Biochemist: Which surface of the target does this binder cover? The target is the molybdopterin synthase sulfur carrier subunit from a Candidatus Verstraetearchaeota archaeon, and the design is a 67-residue minibinder.

Target: MPIRVKFLAVLKPLASSPELLVDPSINSLEQLVEYLTRTQPKQFVDRFISHESRWLRPDILVFINGVDARLLGHKSAKLSDGDEVVFLPTVHGG

Starting binder: MESAPLAEMARFMEYVVEEYGGGRFYYLYRRYAREMEGLDEEDQEVLVRNFRRNVEYLLRKEEEAQQ

Computed backbone of the complex, before any changes:
């Protein structure tokens, strides 16, 4: 079964699709983020990745099967066949 | 006026507090409620589902740590 990826809020219209099915050969959040960076439109990537850190912008929450990825190892969080990954950009606090 | 997903999340949180005394889950609840502002109802439903799963995960981890 594939990995299901969903983009919410302002990422949704920027992504190639509001939902994607991703090959389960991708085994970690880091690999998934790298894949999305290579395959998504430039406008999406600009909102998704911080060019300062070269990682997800800090206002983007990530849920793996409903669980915050920070509880599962951050970029090392493991992904398995059938997982659902949700990316939610938040309002950046002042 | 509360949206239906927000009301559902609040009812779930009331249950959690009653059953587990979830003061620390209140920070998580507040964060999710804040993040739901400005989202359409479909996206809010995703967050309510995620909130429930996240609380259940944390409760399971507490039980494991007590063994």
């Amino acid at each position: 079964m594939p990995i299901r990826v969903k983009f919410l809020a302002v990422l949704k219209p920027l992504a190639s699709s509001p939902e994607l099915l991703v090959d389960p050969s991708i085994n970690s959040l880091e690999q998934l983020v790298e894949y999305l960076t290579r395959t998504q439109p430039k406008q999406f990537v600009d909102r998704f990745i911080s060019h300062e850190s070269r990682w997800l912008r800090p206002d983007i929450l990530v849920f793996i099967n409903g669980v915050d990825a920070r509880l599962l190892g951050h970029k090392s969080a493991k992904l398995s066949d059938g997982d659902e990954v949700v990316f939610l950009p938040t309002v950046h606090g002042g | 006026m509360e949206s239906a997903p927000l009301a559902e999340m609040a009812r779930f949180m009331e249950y959690v507090v009653e059953e587990y005394g979830g003061g620390r889950f209140y920070y998580l609840y507040r964060r999710y409620a804040r993040e739901m502002e400005g989202l359409d109802e479909e996206d809010q439903e995703v967050l309510v589902r995620n909130f429930r799963r996240n609380v259940e995960y944390l409760l399971r981890k507490e039980e494991e740590a007590q063994q």

Structural biologist: The binder's second and third helices cover a hydrophobic patch of target strands, including Leu61, Phe63 and Leu88, and the surrounding loops. All structures and binding outcomes here are computed, and none has been measured.

Biochemist: Binder Arg31 pairs with target Asp68, while binder Asn50 touches target Gly66, and binder Arg53 meets target Asn65 and Glu84. Is the effect of R31M+N50K+R53K on affinity positive, negative, or null?

Structural biologist: Negative, by prediction. No reliable pose emerges, so lost salt bridges are only a possible cause.

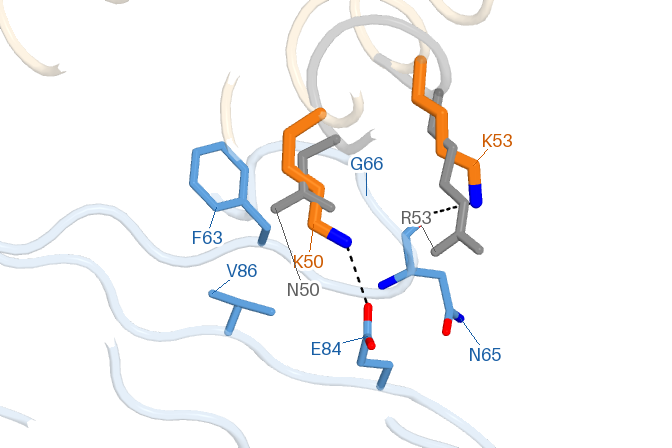
N50K and R53K near target Phe63, Gly66 and Glu84, with old side chains gray, new ones orange and target residues blue. Only one of the repeated predictions is pictured each time, with dashes for its possible hydrogen bonds; some don't hold up in repeat predictions, and the text doesn't count them.

Biochemist: Binder Glu37, in helix 2, has no steady target contact. Does E37L improve complementarity?

Structural biologist: No, predicted binding worsens. The pose is uncertain, and contacts don't explain the loss.

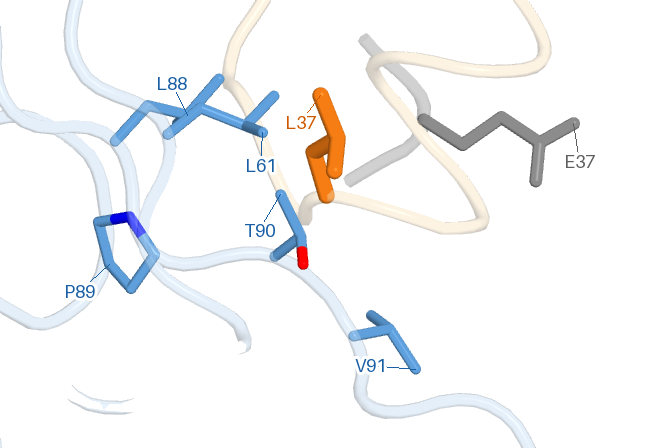
E37L overlaid on the earlier pose, near target Leu61, Leu88 and Thr90.

Biochemist: Binder Tyr32 rests on target Phe63, and binder Asp43 engages target Leu8, Ala9 and Lys12. Should I expect Y32E+D43E to boost binding?

Structural biologist: No, expect a decline, with no dependable pose. A carboxylate may suit that phenyl ring poorly, though neither substitution is isolated.

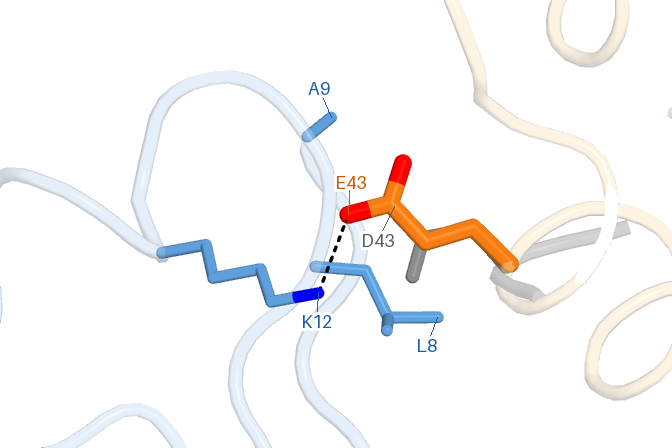
D43E near target Leu8, Ala9 and Lys12.

Biochemist: D43W+L47A replaces that aspartate and binder Leu47, which lies against target Phe63 and Leu88. Which way does affinity move?

Structural biologist: Down, in the model. The binder's placement is unresolved; a lost salt bridge or reduced hydrophobic packing could contribute.

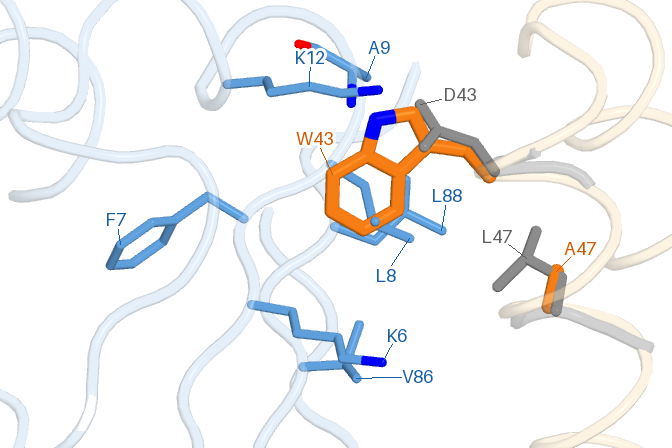
D43W+L47A overlaid on the earlier pose, near target Ala9, Lys12 and Leu88.

Biochemist: R31K+E35V+R53K replaces both salt-bridging arginines and binder Glu35, which touches target Leu61 and Thr90. Is the fit better?

Structural biologist: No, predicted binding is about unchanged. Binder Val35 meets target Leu88 and Thr90, the lysines sit by target Arg70 and Gly66, and binder Asn54 hydrogen-bonds to target Asp68's backbone. Gains and losses may cancel.

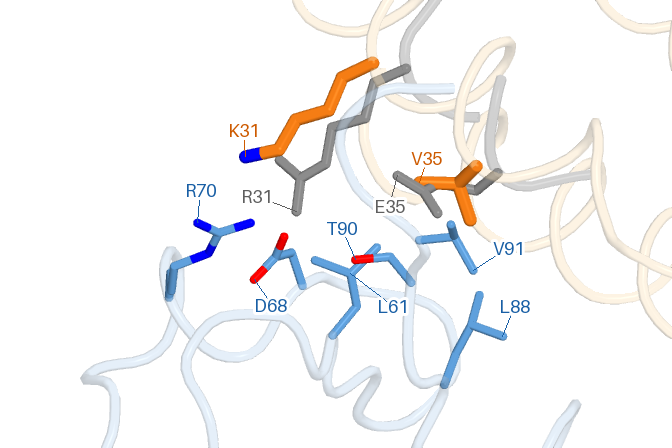
E35V and R31K near target Asp68, Arg70, Leu88 and Thr90.

Biochemist: Binder Asn54, in helix 3, only grazes target Gly66, Val67 and Asp68. Should I expect a boost from N54S?

Structural biologist: Yes, a large one is predicted, making this variant the incumbent that further substitutions build on. The serine hydrogen-bonds to target Asp68's backbone, and the pose shifts. Binder Tyr32 gains target Leu61 and a hydrogen bond to Asp68, while binder Asp43 loses target Leu8 and Lys12. The smaller side chain probably lets the helices settle better.

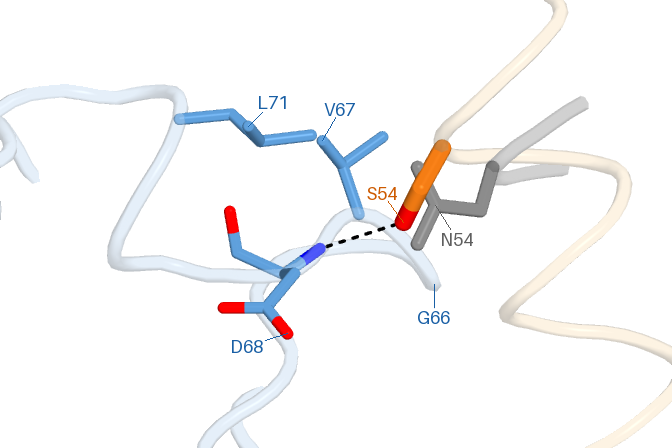
N54S near target Gly66, Val67, Asp68 and Leu71.

Biochemist: Binder Arg53 now leans on target Gly66. Is R53Q positive, negative, or null?

Structural biologist: Strongly negative for predicted affinity. Glutamine keeps that contact, and binder Leu47 gains packing, so the contacts leave this unexplained.

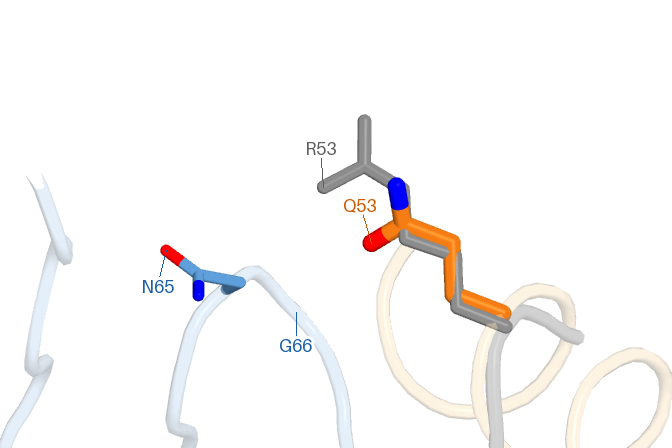
R53Q near target Asn65 and Gly66.

Biochemist: Binder Leu28 skims target Asp68 and Arg70, binder Tyr32 engages target Leu61, Phe63 and Asp68, and binder Arg34 touches target His92. Does L28Y+Y32N+R34K improve complementarity?

Structural biologist: No, modelled binding worsens greatly, without a trustworthy pose. I suspect the missing ring at binder position 32, but three things change together.

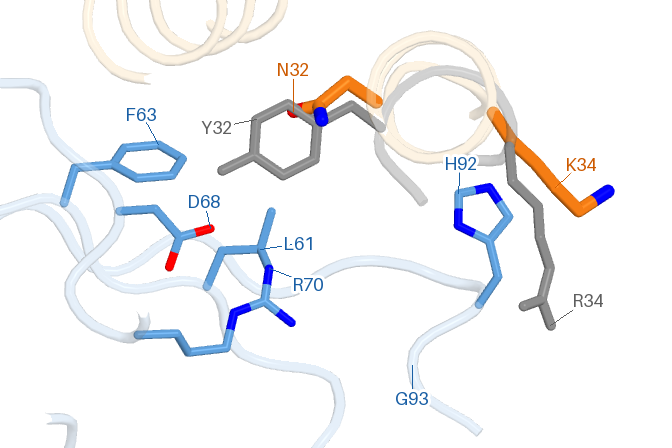
Y32N and R34K near target Leu61, Phe63, Asp68 and His92.

Biochemist: Binder Glu35 hydrogen-bonds to target Thr90, Val91 and His92, and binder Asn50 covers target Phe63 and Gly66. Should E35R+N50K boost binding?

Structural biologist: Yes, a boost is predicted, and both join the incumbent. The arginine lies against target Leu61 and hydrogen-bonds to Thr90, while the lysine keeps asparagine's partners. Longer aliphatic stems may cover the patch better, though the credit can't be divided.

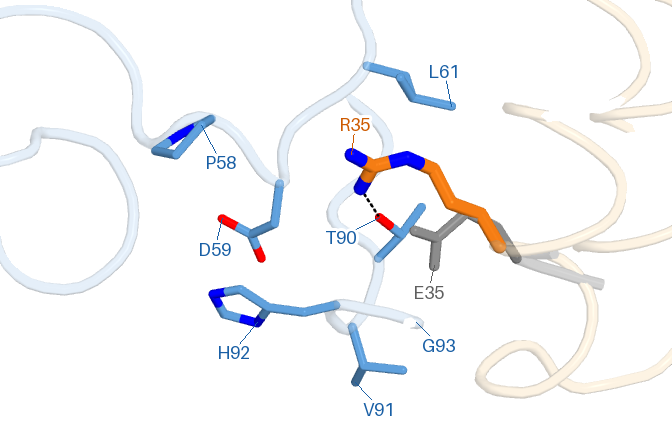
E35R near target Leu61, Thr90 and His92.

Biochemist: Binder Arg53 now touches target Gly66 and hydrogen-bonds to target Asn65's backbone. What is the effect of R53K?

Structural biologist: Essentially null, as computed. Lysine keeps the packing without the hydrogen bond, suggesting that bond adds little.

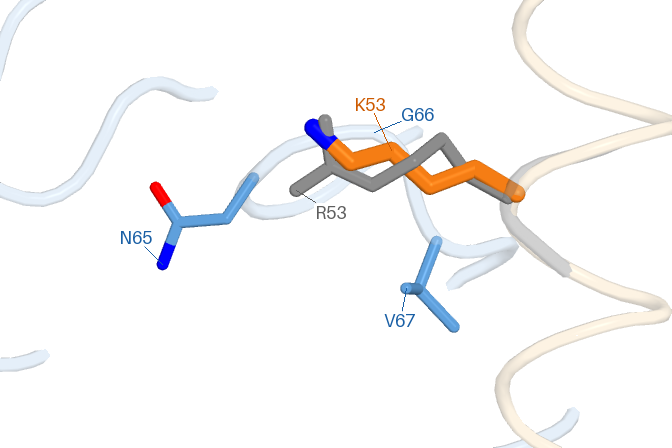
R53K near target Asn65, Gly66 and Val67.

Biochemist: Binder Tyr27 has no steady partner, binder Gly38 brushes target Val91, and binder Ser54 bonds to target Asp68. Does Y27H+G38L+S54G improve the fit?

Structural biologist: No, predicted binding is far worse. Histidine finds no partner, leucine reaches target Thr90, and glycine merely grazes target Leu71. Losing serine's hydrogen bond is a plausible cause, though not isolated.

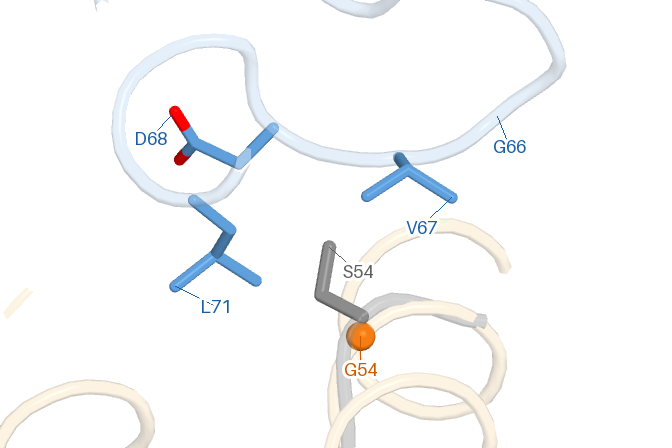
S54G near target Asp68 and Leu71.

Biochemist: Binder Arg34 hardly reaches target Gly94, while binder Lys50 and Arg53 together cover target Phe63, Asn65 and Gly66. Should I expect a boost from R34Y+K50Y+R53L?

Structural biologist: No, expect little change. Binder Tyr34 hydrogen-bonds to target His92, binder Tyr50 adds target Val86, and the leucine keeps only target Gly66. Extra contacts need not mean stronger predicted binding.

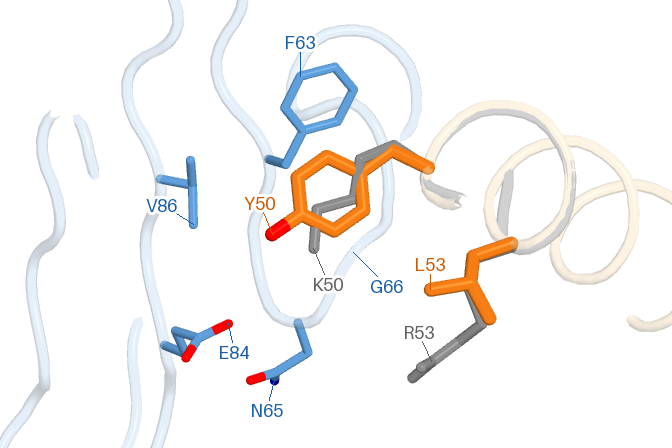
K50Y and R53L near target Phe63, Gly66 and Val86.

Biochemist: Y32K+R53S replaces the tyrosine on target Leu61, Phe63 and Asp68, and the arginine on target Asn65 and Gly66. Positive, negative, or null?

Structural biologist: Sharply negative in the prediction, with no settled pose. Lysine probably can't replace the ring's packing, although the serine may also cost something.

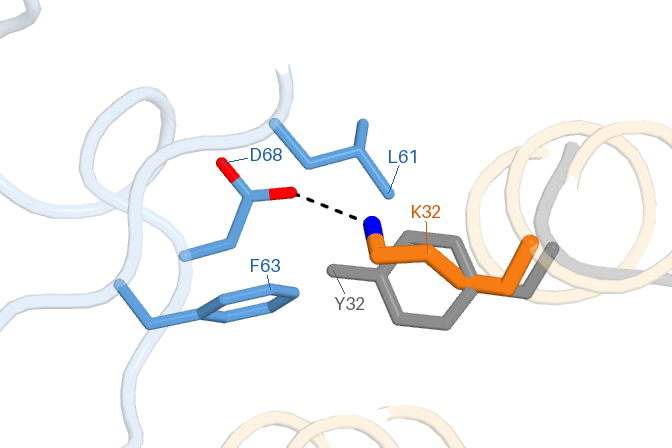
Y32K near target Leu61, Phe63 and Asp68.

Biochemist: Binder Leu6, in helix 1, lacks steady target contact, binder Arg31 lies against target Arg70, and binder Asp43 against target Leu88. Does L6Q+R31D+D43L improve complementarity?

Structural biologist: Yes, predicted binding improves greatly, and all three enter the incumbent. The aspartate forms a salt bridge with target Arg70, the leucine meets target Ala9, and the glutamine has no steady partner. Binder Arg35 also gains backbone hydrogen bonds to target Pro58 and Asp59. Turning repulsion into attraction likely helps, as may removing a charge from a hydrophobic edge, but neither is tested alone.

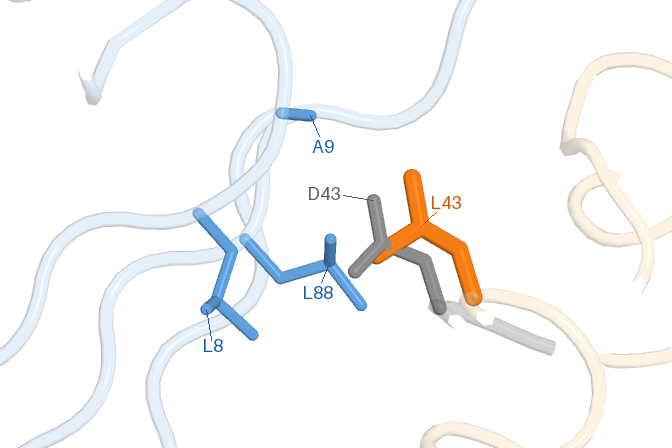
D43L near target Leu8, Ala9 and Leu88.

Biochemist: In this incumbent, binder Arg53 touches only target Gly66. Should R53K boost binding here?

Structural biologist: No, expect about the same. Lysine makes the same contact, presumably through its similar stem, and arginine stays.

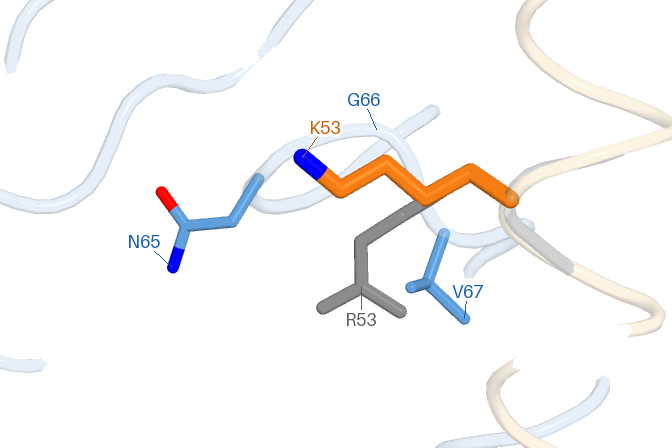
R53K beside target Asn65, Gly66 and Val67.

Biochemist: Binder Ala7, in helix 1, makes no lasting target contact. What does A7R do to affinity?

Structural biologist: The predicted effect is roughly null, probably because arginine doesn't engage the target either.

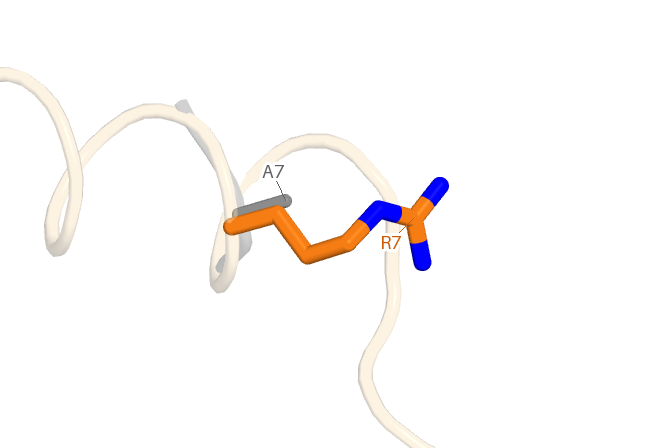
A7R, with no target residue close enough to draw.

Biochemist: Binder Leu47 now lightly brushes target Leu61, Phe63 and Leu88, while binder Lys50 and Arg53 together cover target Phe63 and Gly66. Does L47F+K50R+R53D fit better?

Structural biologist: No, computed binding falls steeply. Phenylalanine contacts target Leu61, Leu88 and Thr90, arginine keeps lysine's partners, and aspartate scarcely reaches target Gly66. The short acid may be responsible, or the added bulk.

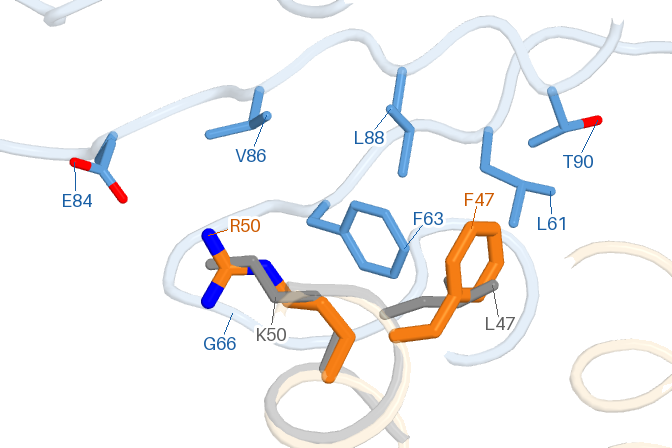
K50R and L47F near target Leu61, Phe63, Gly66 and Leu88.

Biochemist: Binder Arg35 hydrogen-bonds to target Pro58, Asp59 and Thr90 and covers Leu61, but sits near the like charge of target Arg70. Should I expect R35E to boost binding?

Structural biologist: No, expect a large decline. Glutamate keeps only target Thr90, and binder Tyr32 loses target Leu61. Arginine's reach and hydrogen-bond donors apparently outweigh the repulsion.

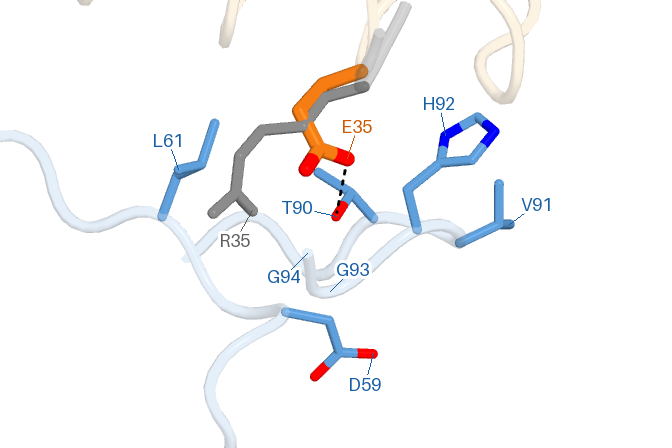
R35E near target Asp59, Leu61 and Thr90.

Biochemist: Which design is best overall?

Structural biologist: The incumbent, L6Q+R31D+E35R+D43L+N50K+N54S, is predicted to bind far better than the start, with a confidently modelled interface.

Its sequence: MESAPQAEMARFMEYVVEEYGGGRFYYLYRDYARRMEGLDEELQEVLVRKFRRSVEYLLRKEEEAQQ

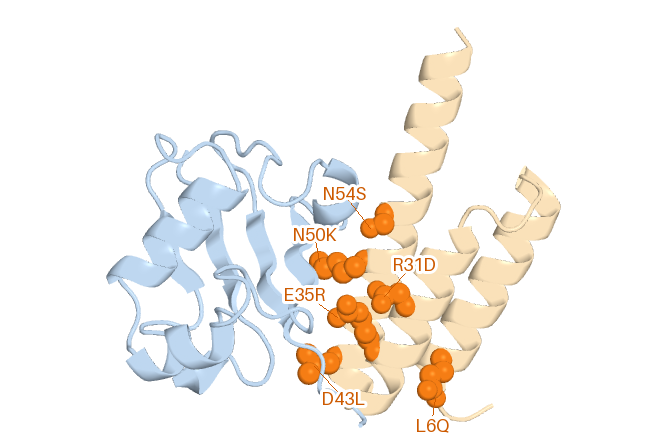
The final complex, target pale blue and binder pale orange, with substituted side chains as orange spheres.

Biochemist: So what does this target want from a binder?

Structural biologist: The predictions favor side chains that cover its hydrophobic strands and hydrogen-bond around their rim. On binder helix 2, that means tyrosine at 32 over target Leu61 and Phe63, arginine at 35 reaching the target backbone, and probably an acid at 31 facing target Arg70.

On helix 3, they favor a small hydrogen-bonding serine at 54 and long side chains at 50 and 53. Lysine serves at 53, as does leucine in one combination, yet glutamine fares much worse. Binder Leu39, Leu43, Tyr57 and Leu58 add hydrophobic packing against target Thr90, Ala9, Val67, Leu71 and Leu72.

Single substitutions give the clearest support for binder Arg35, Ser54 and a basic residue at 53. Avoid glutamate at 35 and glutamine at 53 and, on the weaker evidence of combined substitutions, glycine at 54, short side chains at 53, and losing the ring at 32.